# A minibinder interface on ribosomal protein uL24

The surface that the binder covered on large ribosomal subunit protein uL24 consisted mostly of loops, bordered by strands and a short helical segment. It combined a nonpolar leucine and proline with polar side chains, exposed backbone and several basic residues. Nothing was measured in a laboratory: all structures were predicted, and each effect was judged from the computed interface.

Target sequence: MQKIRKGDNVVVLTGKDKGRTGEVIQVMPKEDRAVVRGVNMVKRHQRQTQAQEAGIINKEASLHISNIAIVDKDGKPTRVGFSVVDGKKVRVAKRSGEVIDG

Starting binder, 70 residues: GSDEELEGDPETLEILMENLRNRIEEAEQADDDDEDGGFTRADFEDYRDTLREMNPPLAREFLREFRRYQ

Here is the predicted structure of the unmutated complex.
Amino acid sequence: MQKIRKGDNVVVLTGKDKGRTGEVIQVMPKEDRAVVRGVNMVKRHQRQTQAQEAGIINKEASLHISNIAIVDKDGKPTRVGFSVVDGKKVRVAKRSGEVIDG
Amino acid sequence: GSDEELEGDPETLEILMENLRNRIEEAEQADDDDEDGGFTRADFEDYRDTLREMNPPLAREFLREFRRYQ
């Protein structure tokens, strides 16, 4: 029912990046994982391209969705509920009652 | 503020406890064919350490029910 979606702002709840925030850039529903911008950085070897120089780069690895939570506008973690607004189901932050998808 | 955004926050504590309980329940439902859904000892330790940082007495009491992972 509740689901982390691409584009959501989340905070890391546990692990080495605990307390960091970022935007979800990829969701892997089959594995219950997501990639969050600037979080869980790992090193990768990259070949030279026209857009990037060759070398070792930092890139986001996936996180399990249980290790992150949606944040409200104040950057605080919240659980997500559903409500109907204008005949549409929308996600709402349970902490404040505000619509997330608005 | 003297308090960190995550430290002592009742909502954050509830999120962590709910998420951990759900992960462990999924792992307990797994059989030989399904695996435990990728929930590792390291994952549990990360949750345990976070709960202990936020509220040590509560963490001790809550984690008691997950002896399999301690």

Initially, binder helix 1 ran from target P77, R79 and R95 toward H64 and S66, while helix 2 lay against target T14, G15, K18 and S66. Each candidate carried script-chosen binder substitutions, made on and compared with the incumbent, the best design up to that point.

## The N-terminal loop and neighbouring helices

The T12→V/T50→S/M54→V change seemed to help predicted binding, and the candidate became the incumbent. In helix 1, binder V12 rested on target P77 as threonine had, offering a fully nonpolar surface. In helix 2, S50 exchanged packing against target K18 for a hydrogen bond to the target L13 backbone, while position 54 still had no stable partner. Binder E11 also gained contact with target T78 and R79. The benefit could not be assigned to one substitution.

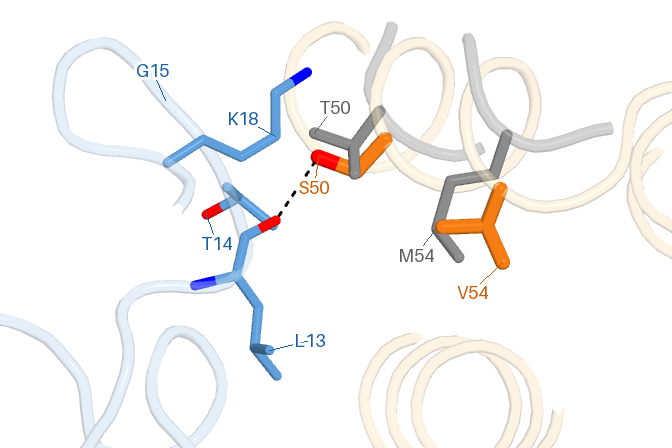
Binder T50→S/M54→V with target L13, T14, G15 and K18; old side chains are gray, new ones orange and target residues blue. Throughout, dashed lines are the polar contacts of just the one model drawn; the text counts only contacts that most of the models share.

Versus the incumbent, E4→T/L6→K/E18→Q/R23→S was predicted to be a much weaker binder. It could not be placed reliably on the target. Previously, loop residues E4 and L6 had together covered target V11, K18, G19 and P77, with E4 also pairing with target K76. In helix 1, R23 had hydrogen-bonded to target H64 and S66, while E18 only grazed target R79. Several of these losses may have contributed.

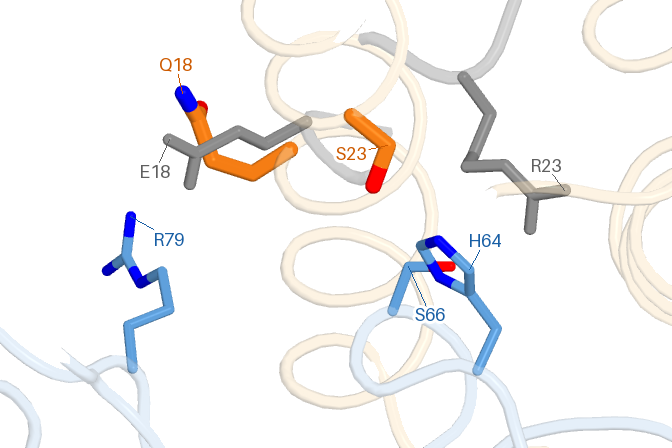
Binder R23→S/E18→Q with target H64, S66 and R79.

D3→E against the incumbent came out about equivalent in modelled affinity and was not retained. The loop aspartate had brushed target G19 and R20. Glutamate, with the same charge and one more methylene, settled against target G19, but this peripheral contact apparently added little.

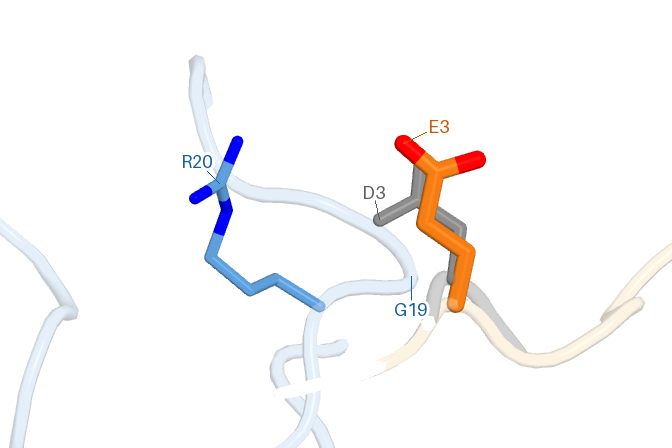
Binder D3→E beside target G19 and R20.

Incorporating L6→F was expected to boost affinity, and the substitution was carried forward. In the incumbent's N-terminal loop, leucine had touched target K18 and G19. Phenylalanine kept both and also reached target V11, L13 and P77. Its broad ring probably covered a nonpolar patch that leucine was too small to span.

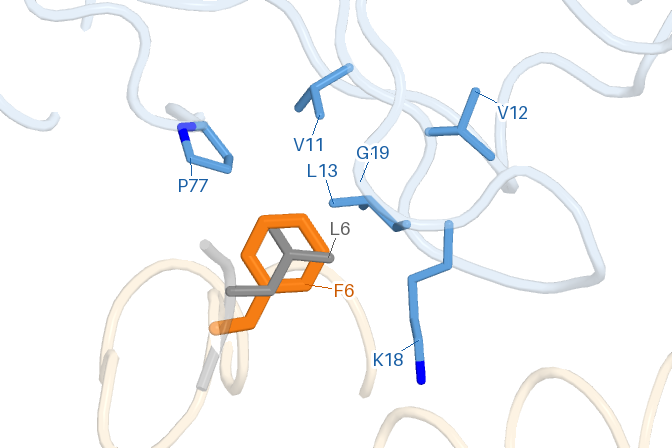
Binder L6→F among target V11, L13, K18, G19 and P77.

## Helix contacts around target S66 and R79

The prediction for F6→D/E11→N/L16→F/S50→V was a probable large loss in affinity. No dependable binding arrangement emerged. Aspartate put a charge where F6 had covered the nonpolar patch, asparagine removed the charge that paired E11 with target R79, and valine lacked the hydroxyl of S50. Binder L16, which had rested on target L13, also became bulkier. These effects could not be separated.

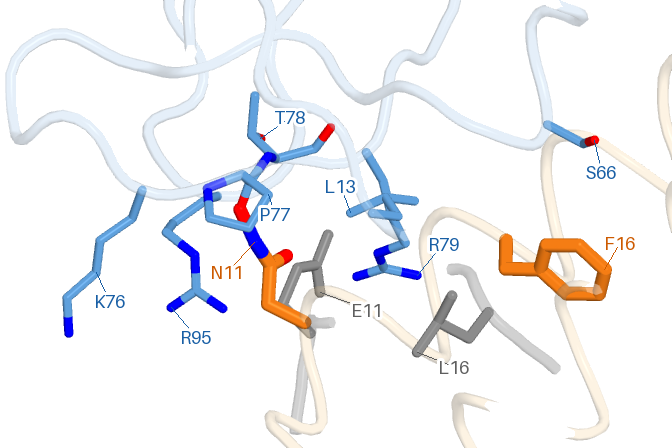
Binder E11→N/L16→F with target L13, T78, R79 and R95.

The Y47→T change appeared to hurt predicted binding severely. From helix 2, tyrosine had lain against target T14 and S66 and hydrogen-bonded to S66 and N67. With threonine, the binder's position became uncertain. Although threonine also has a hydroxyl, it presumably lacked the reach and ring surface needed to bridge these two parts of the target.

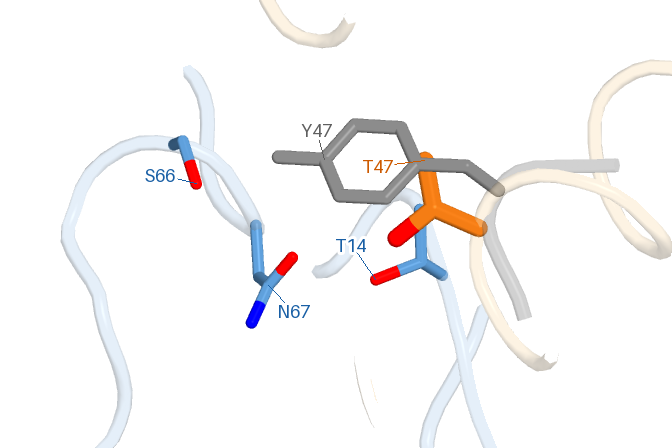
Binder Y47→T, overlaid on the earlier design's pose, with target T14, S66 and N67.

Relative to the incumbent, the E11→D variant was computed to be the weaker binder. The helix 1 glutamate had lain along target T78, R79 and R95, engaging R79 through both a salt bridge and a hydrogen bond to its backbone. Aspartate contacted only target R95, with which it formed a salt bridge. Because the charge was unchanged, side-chain length probably made the difference.

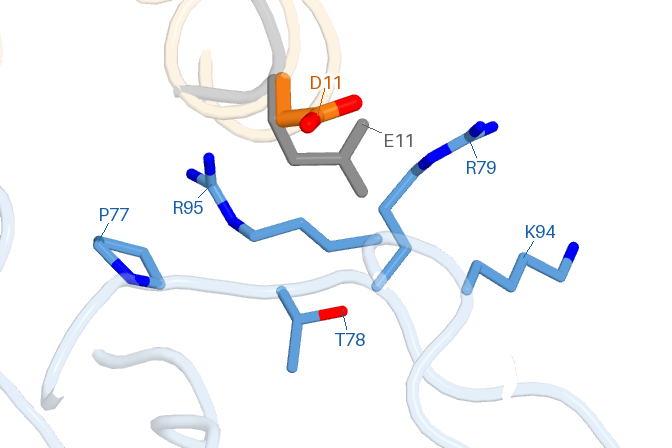
Binder E11→D near target T78, R79 and R95.

N19→G/E25→A/E26→A/D32→R against the incumbent came out stronger in predicted binding, and all four helix 1 substitutions were kept. Binder N19 had hydrogen-bonded to the target S66 backbone, whereas glycine scarcely reached that residue. E26→A removed a possible repulsion from target D32, and binder positions 25 and 32 had no lasting contact before or after. Binder E14 gained packing against target R79, while R23 and Y47 each lost a hydrogen bond to target S66. Charge relief or a resettled helix may have outweighed those losses.

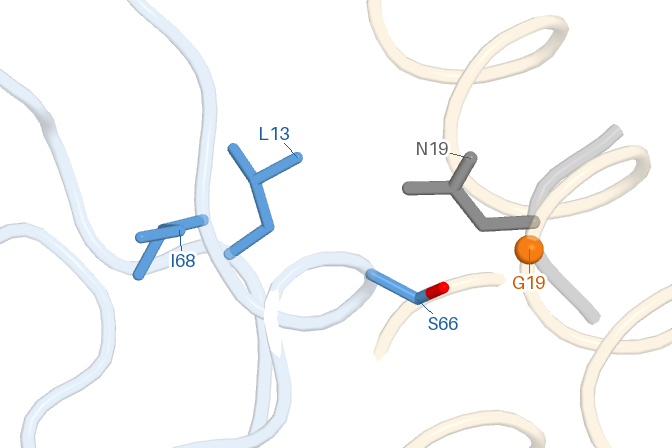
Binder N19→G with target L13, S66 and I68.

## The basic patch and its flanks

Introducing F6→S/E11→L/S50→Y was predicted to reduce affinity sharply. The complex had no well-defined geometry. Serine could hardly replace the ring that had covered target V11, L13 and P77, and leucine could make neither of E11's polar bonds to target R79. Tyrosine may also have been too large for the place S50 held beside the target L13 backbone.

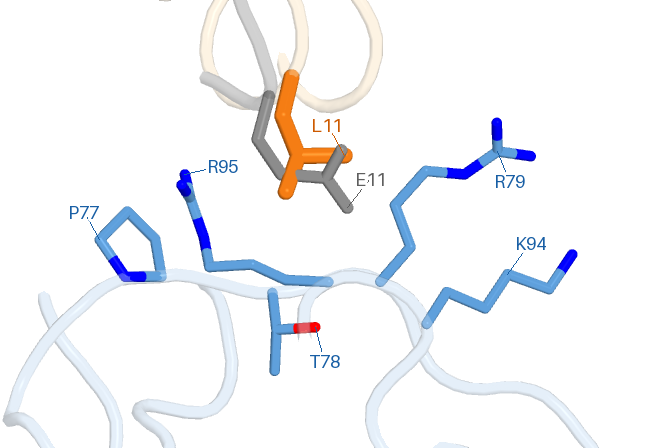
Binder E11→L near target T78, R79 and R95.

For D9→P/E11→R/R23→V/D46→I, the computed result was a likely steep loss in affinity. The candidate found no reliable placement. Binder D9 and E11 had formed salt bridges with target R95 and R79, respectively, so removing one acid and reversing the other plausibly turned attraction into repulsion. Branched nonpolar residues also replaced R23, beside target H64 and S66, and D46, beside target G15.

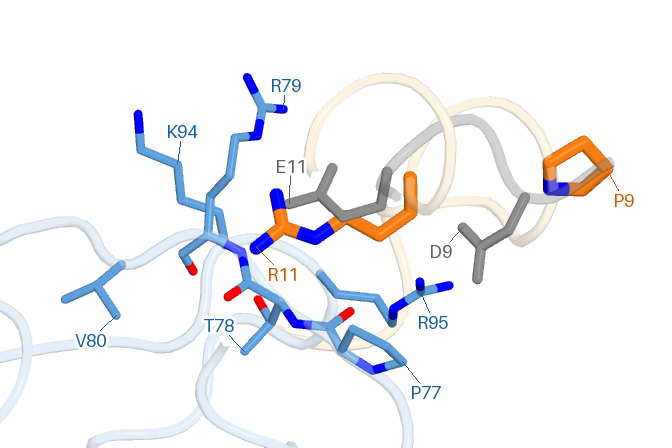
Binder E11→R/D9→P, overlaid on the earlier design's pose, with target T78, R79, K94 and R95.

The F6→D/E11→W/S50→N change seemed to do great harm to modelled binding. No trustworthy contacts could be read from the structure. Aspartate again replaced the ring on the nonpolar patch, tryptophan offered bulk without negative charge to target R79, and asparagine enlarged the side chain bonded to the target L13 backbone. Each was a plausible mismatch, but none was tested alone.

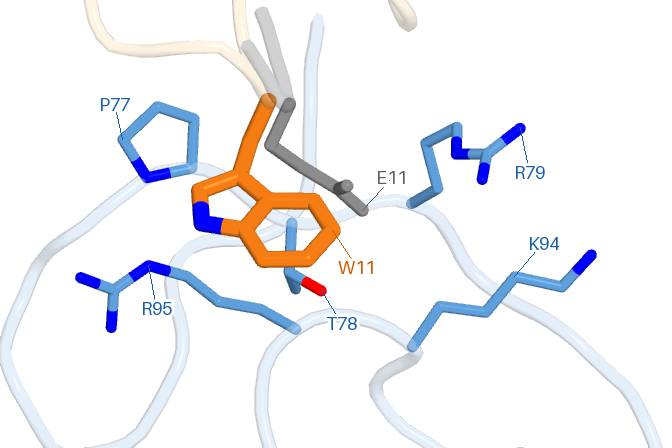
Binder E11→W with target P77, T78, R79 and R95.

Compared with the incumbent, E14→D/D46→H/E53→D was predicted to bind far more weakly. Its orientation on the target was unresolved. Binder E14 had leaned on target R79, while in helix 2, D46 had met target G15 and E53 had paired with target K18. Shortening the glutamates preserved charge but may have cost reach, and histidine may have fitted poorly against the target loop.

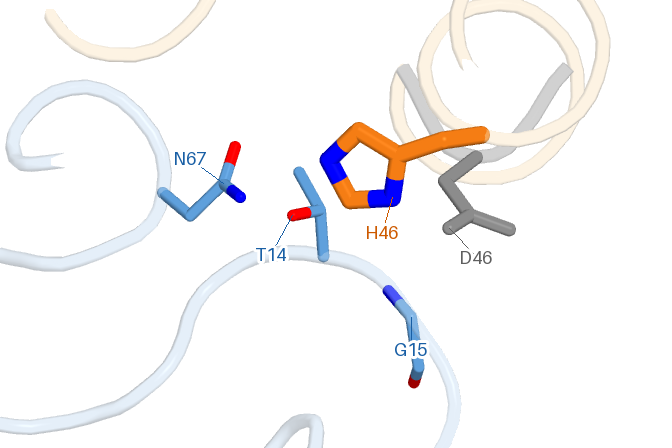
Binder D46→H, overlaid on the earlier design's pose, with target T14, G15 and N67.

Incorporating E14→W/E18→D/R23→T/Y47→A was expected to lower affinity greatly. Binder W14 still lay against target R79, although D18 lost the marginal contact glutamate had made there. T23 only skimmed target H64 and S66, and A47 only skimmed target T14 and N67. New links from binder G38 and D43 to target R33, and from S50 to target T14, did not compensate. Given the Y47→T result, removing the tyrosine probably contributed.

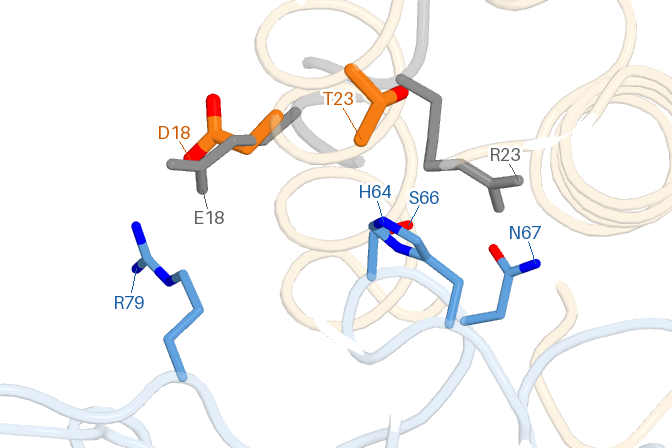
Binder R23→T/E18→D with target H64, S66, N67 and R79.

## The target L13–K18 loop and the helix 1 face

The prediction for F6→L/D36→G/S50→T pointed to a loss in affinity. Leucine kept only target L13 from the patch that phenylalanine had covered. Threonine gave up the bond to the target L13 backbone, instead bonding to target T14 and touching K18. Binder loop position 36 stayed out of contact. Binder V12, L16 and D46 gained contacts with target L13 or T14, suggesting a shifted but poorer fit.

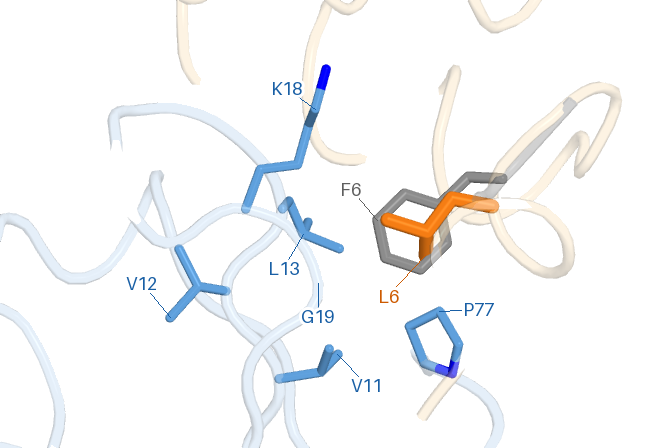
Binder F6→L among target V11, L13, K18 and P77.

The E5→T/E11→D/E14→D/R23→S change appeared to weaken predicted binding substantially. Both new aspartates formed salt bridges with target R79, and D11 also paired with target R95, but the hydrogen bond to the R79 backbone disappeared. Loop residue T5 lost contact with target G19, and S23 hardly reached target H64 and S66. Extra charge pairs apparently could not replace the fit of the longer side chains.

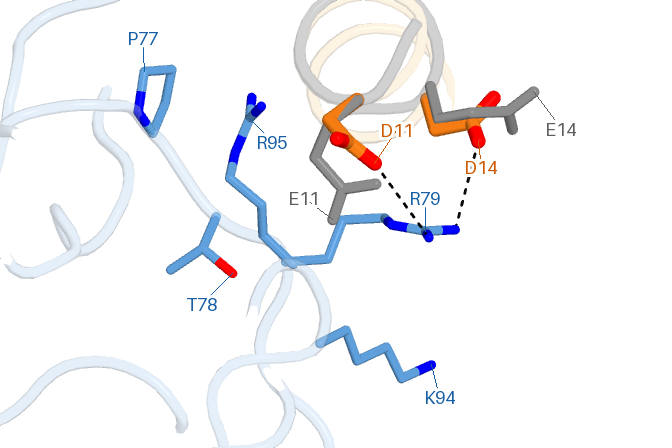
Binder E11→D/E14→D near target T78, R79 and R95.

Versus the incumbent, the S50→D variant was modelled as much the weaker binder. Aspartate lost serine's hydrogen bond to the target L13 backbone, instead contacting target T14 and bonding to the G15 backbone. Binder L16 also reached target T14. These contacts alone did not explain so large a decline, although partly burying a carboxylate against the loop may have been costly.

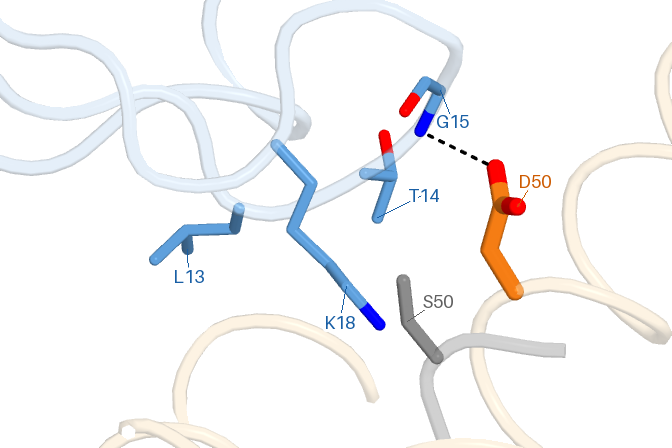
Binder S50→D beside target L13, T14, G15 and K18.

F6→L/D43→E/S50→T against the incumbent came out far weaker in computed binding. Here leucine touched only target P77, and threonine again bonded to target T14 in place of L13. Position 43 in helix 2 had no stable partner with either acid. The decline exceeded that of F6→L/D36→G/S50→T, and the contacts did not clearly show why.

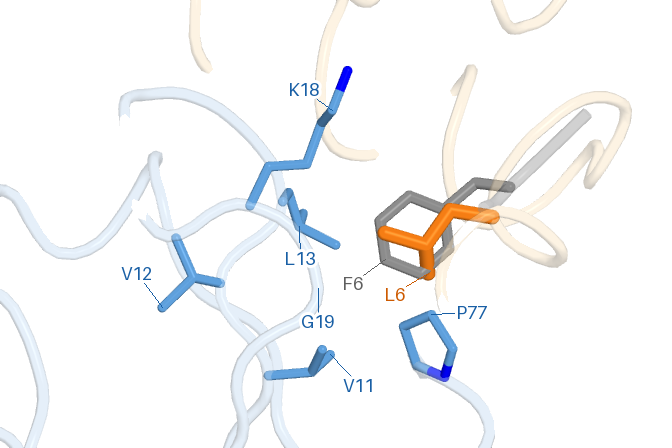
Binder F6→L with target V11, L13, G19 and P77.

Introducing G19→T in binder helix 1 was predicted to reduce affinity. Threonine sat against target S66, and the hydrogen bonds from binder R23 and Y47 to S66 returned. R23 also moved clear of the like-charged target R33, but E14 lost its contact with target R79. A side chain here may have pushed the helix into a less favorable position despite those bonds, consistent with the earlier gain that included N19→G.

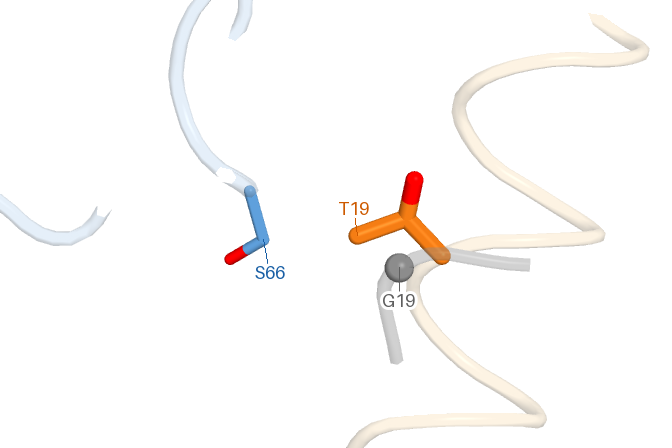
Binder G19→T beside target S66.

For D9→T/E18→F/R23→G/E53→R, the prediction was a probable major loss in affinity. No credible bound arrangement was obtained. The substitutions removed the acid paired with target R95, reversed the charge facing target K18, and deleted the side chain resting on target H64 and S66. Glycine may also have loosened helix 1. Binder E18 had made only glancing contact with target R79, leaving the effect of phenylalanine unclear.

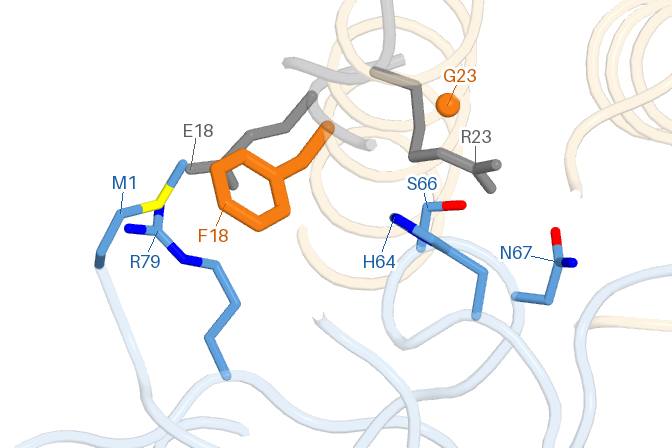
Binder R23→G/E18→F with target H64, S66, N67 and R79.

## The interface as a whole

The best design carried L6→F/T12→V/N19→G/E25→A/E26→A/D32→R/T50→S/M54→V. Its interface was modelled with confidence, and its predicted binding was far better than that of the starting design.

Final binder sequence: GSDEEFEGDPEVLEILMEGLRNRIAAAEQADRDDEDGGFTRADFEDYRDSLREVNPPLAREFLREFRRYQ

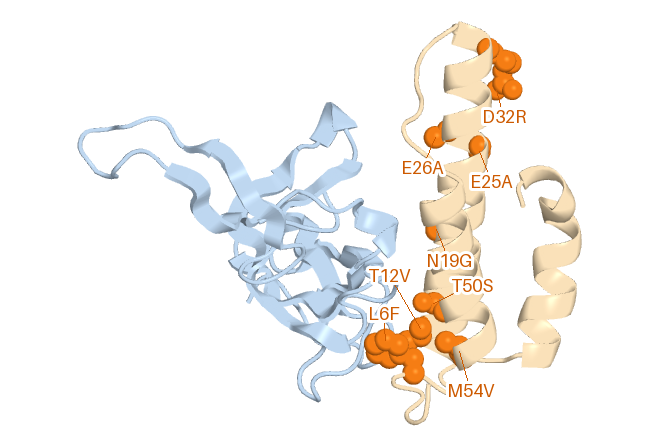
The whole final complex, with the target pale blue, the binder pale orange and side chains that differ from the start as orange spheres.

Single substitutions gave the clearest evidence of what this target required. The predictions favored phenylalanine at binder position 6, spanning target V11, L13, K18 and P77, and glutamate at 11, long enough to engage both the side chain and backbone of target R79. They also favored tyrosine at 47, bridging target T14, S66 and N67, a small neutral serine at 50 beside the target L13 backbone, and glycine at 19 opposite target S66.

Support was less direct for the acids at binder positions 9, 14, 46 and 53, the long R23, and the nonpolar V12 and L16, all of which changed only in combinations. Binder I15, lying against target L13, T78 and R79, was never varied.

The predictions argued against shortening binder E11 or Y47, placing an acid at 50, or enlarging position 19, and every combination that replaced F6 or R23 fared worse. Overall, they favored aromatic cover of the nonpolar patch, acids able to reach the basic residues, and small side chains at close approaches, rather than extra hydrogen bonds or salt bridges gained at the expense of that fit.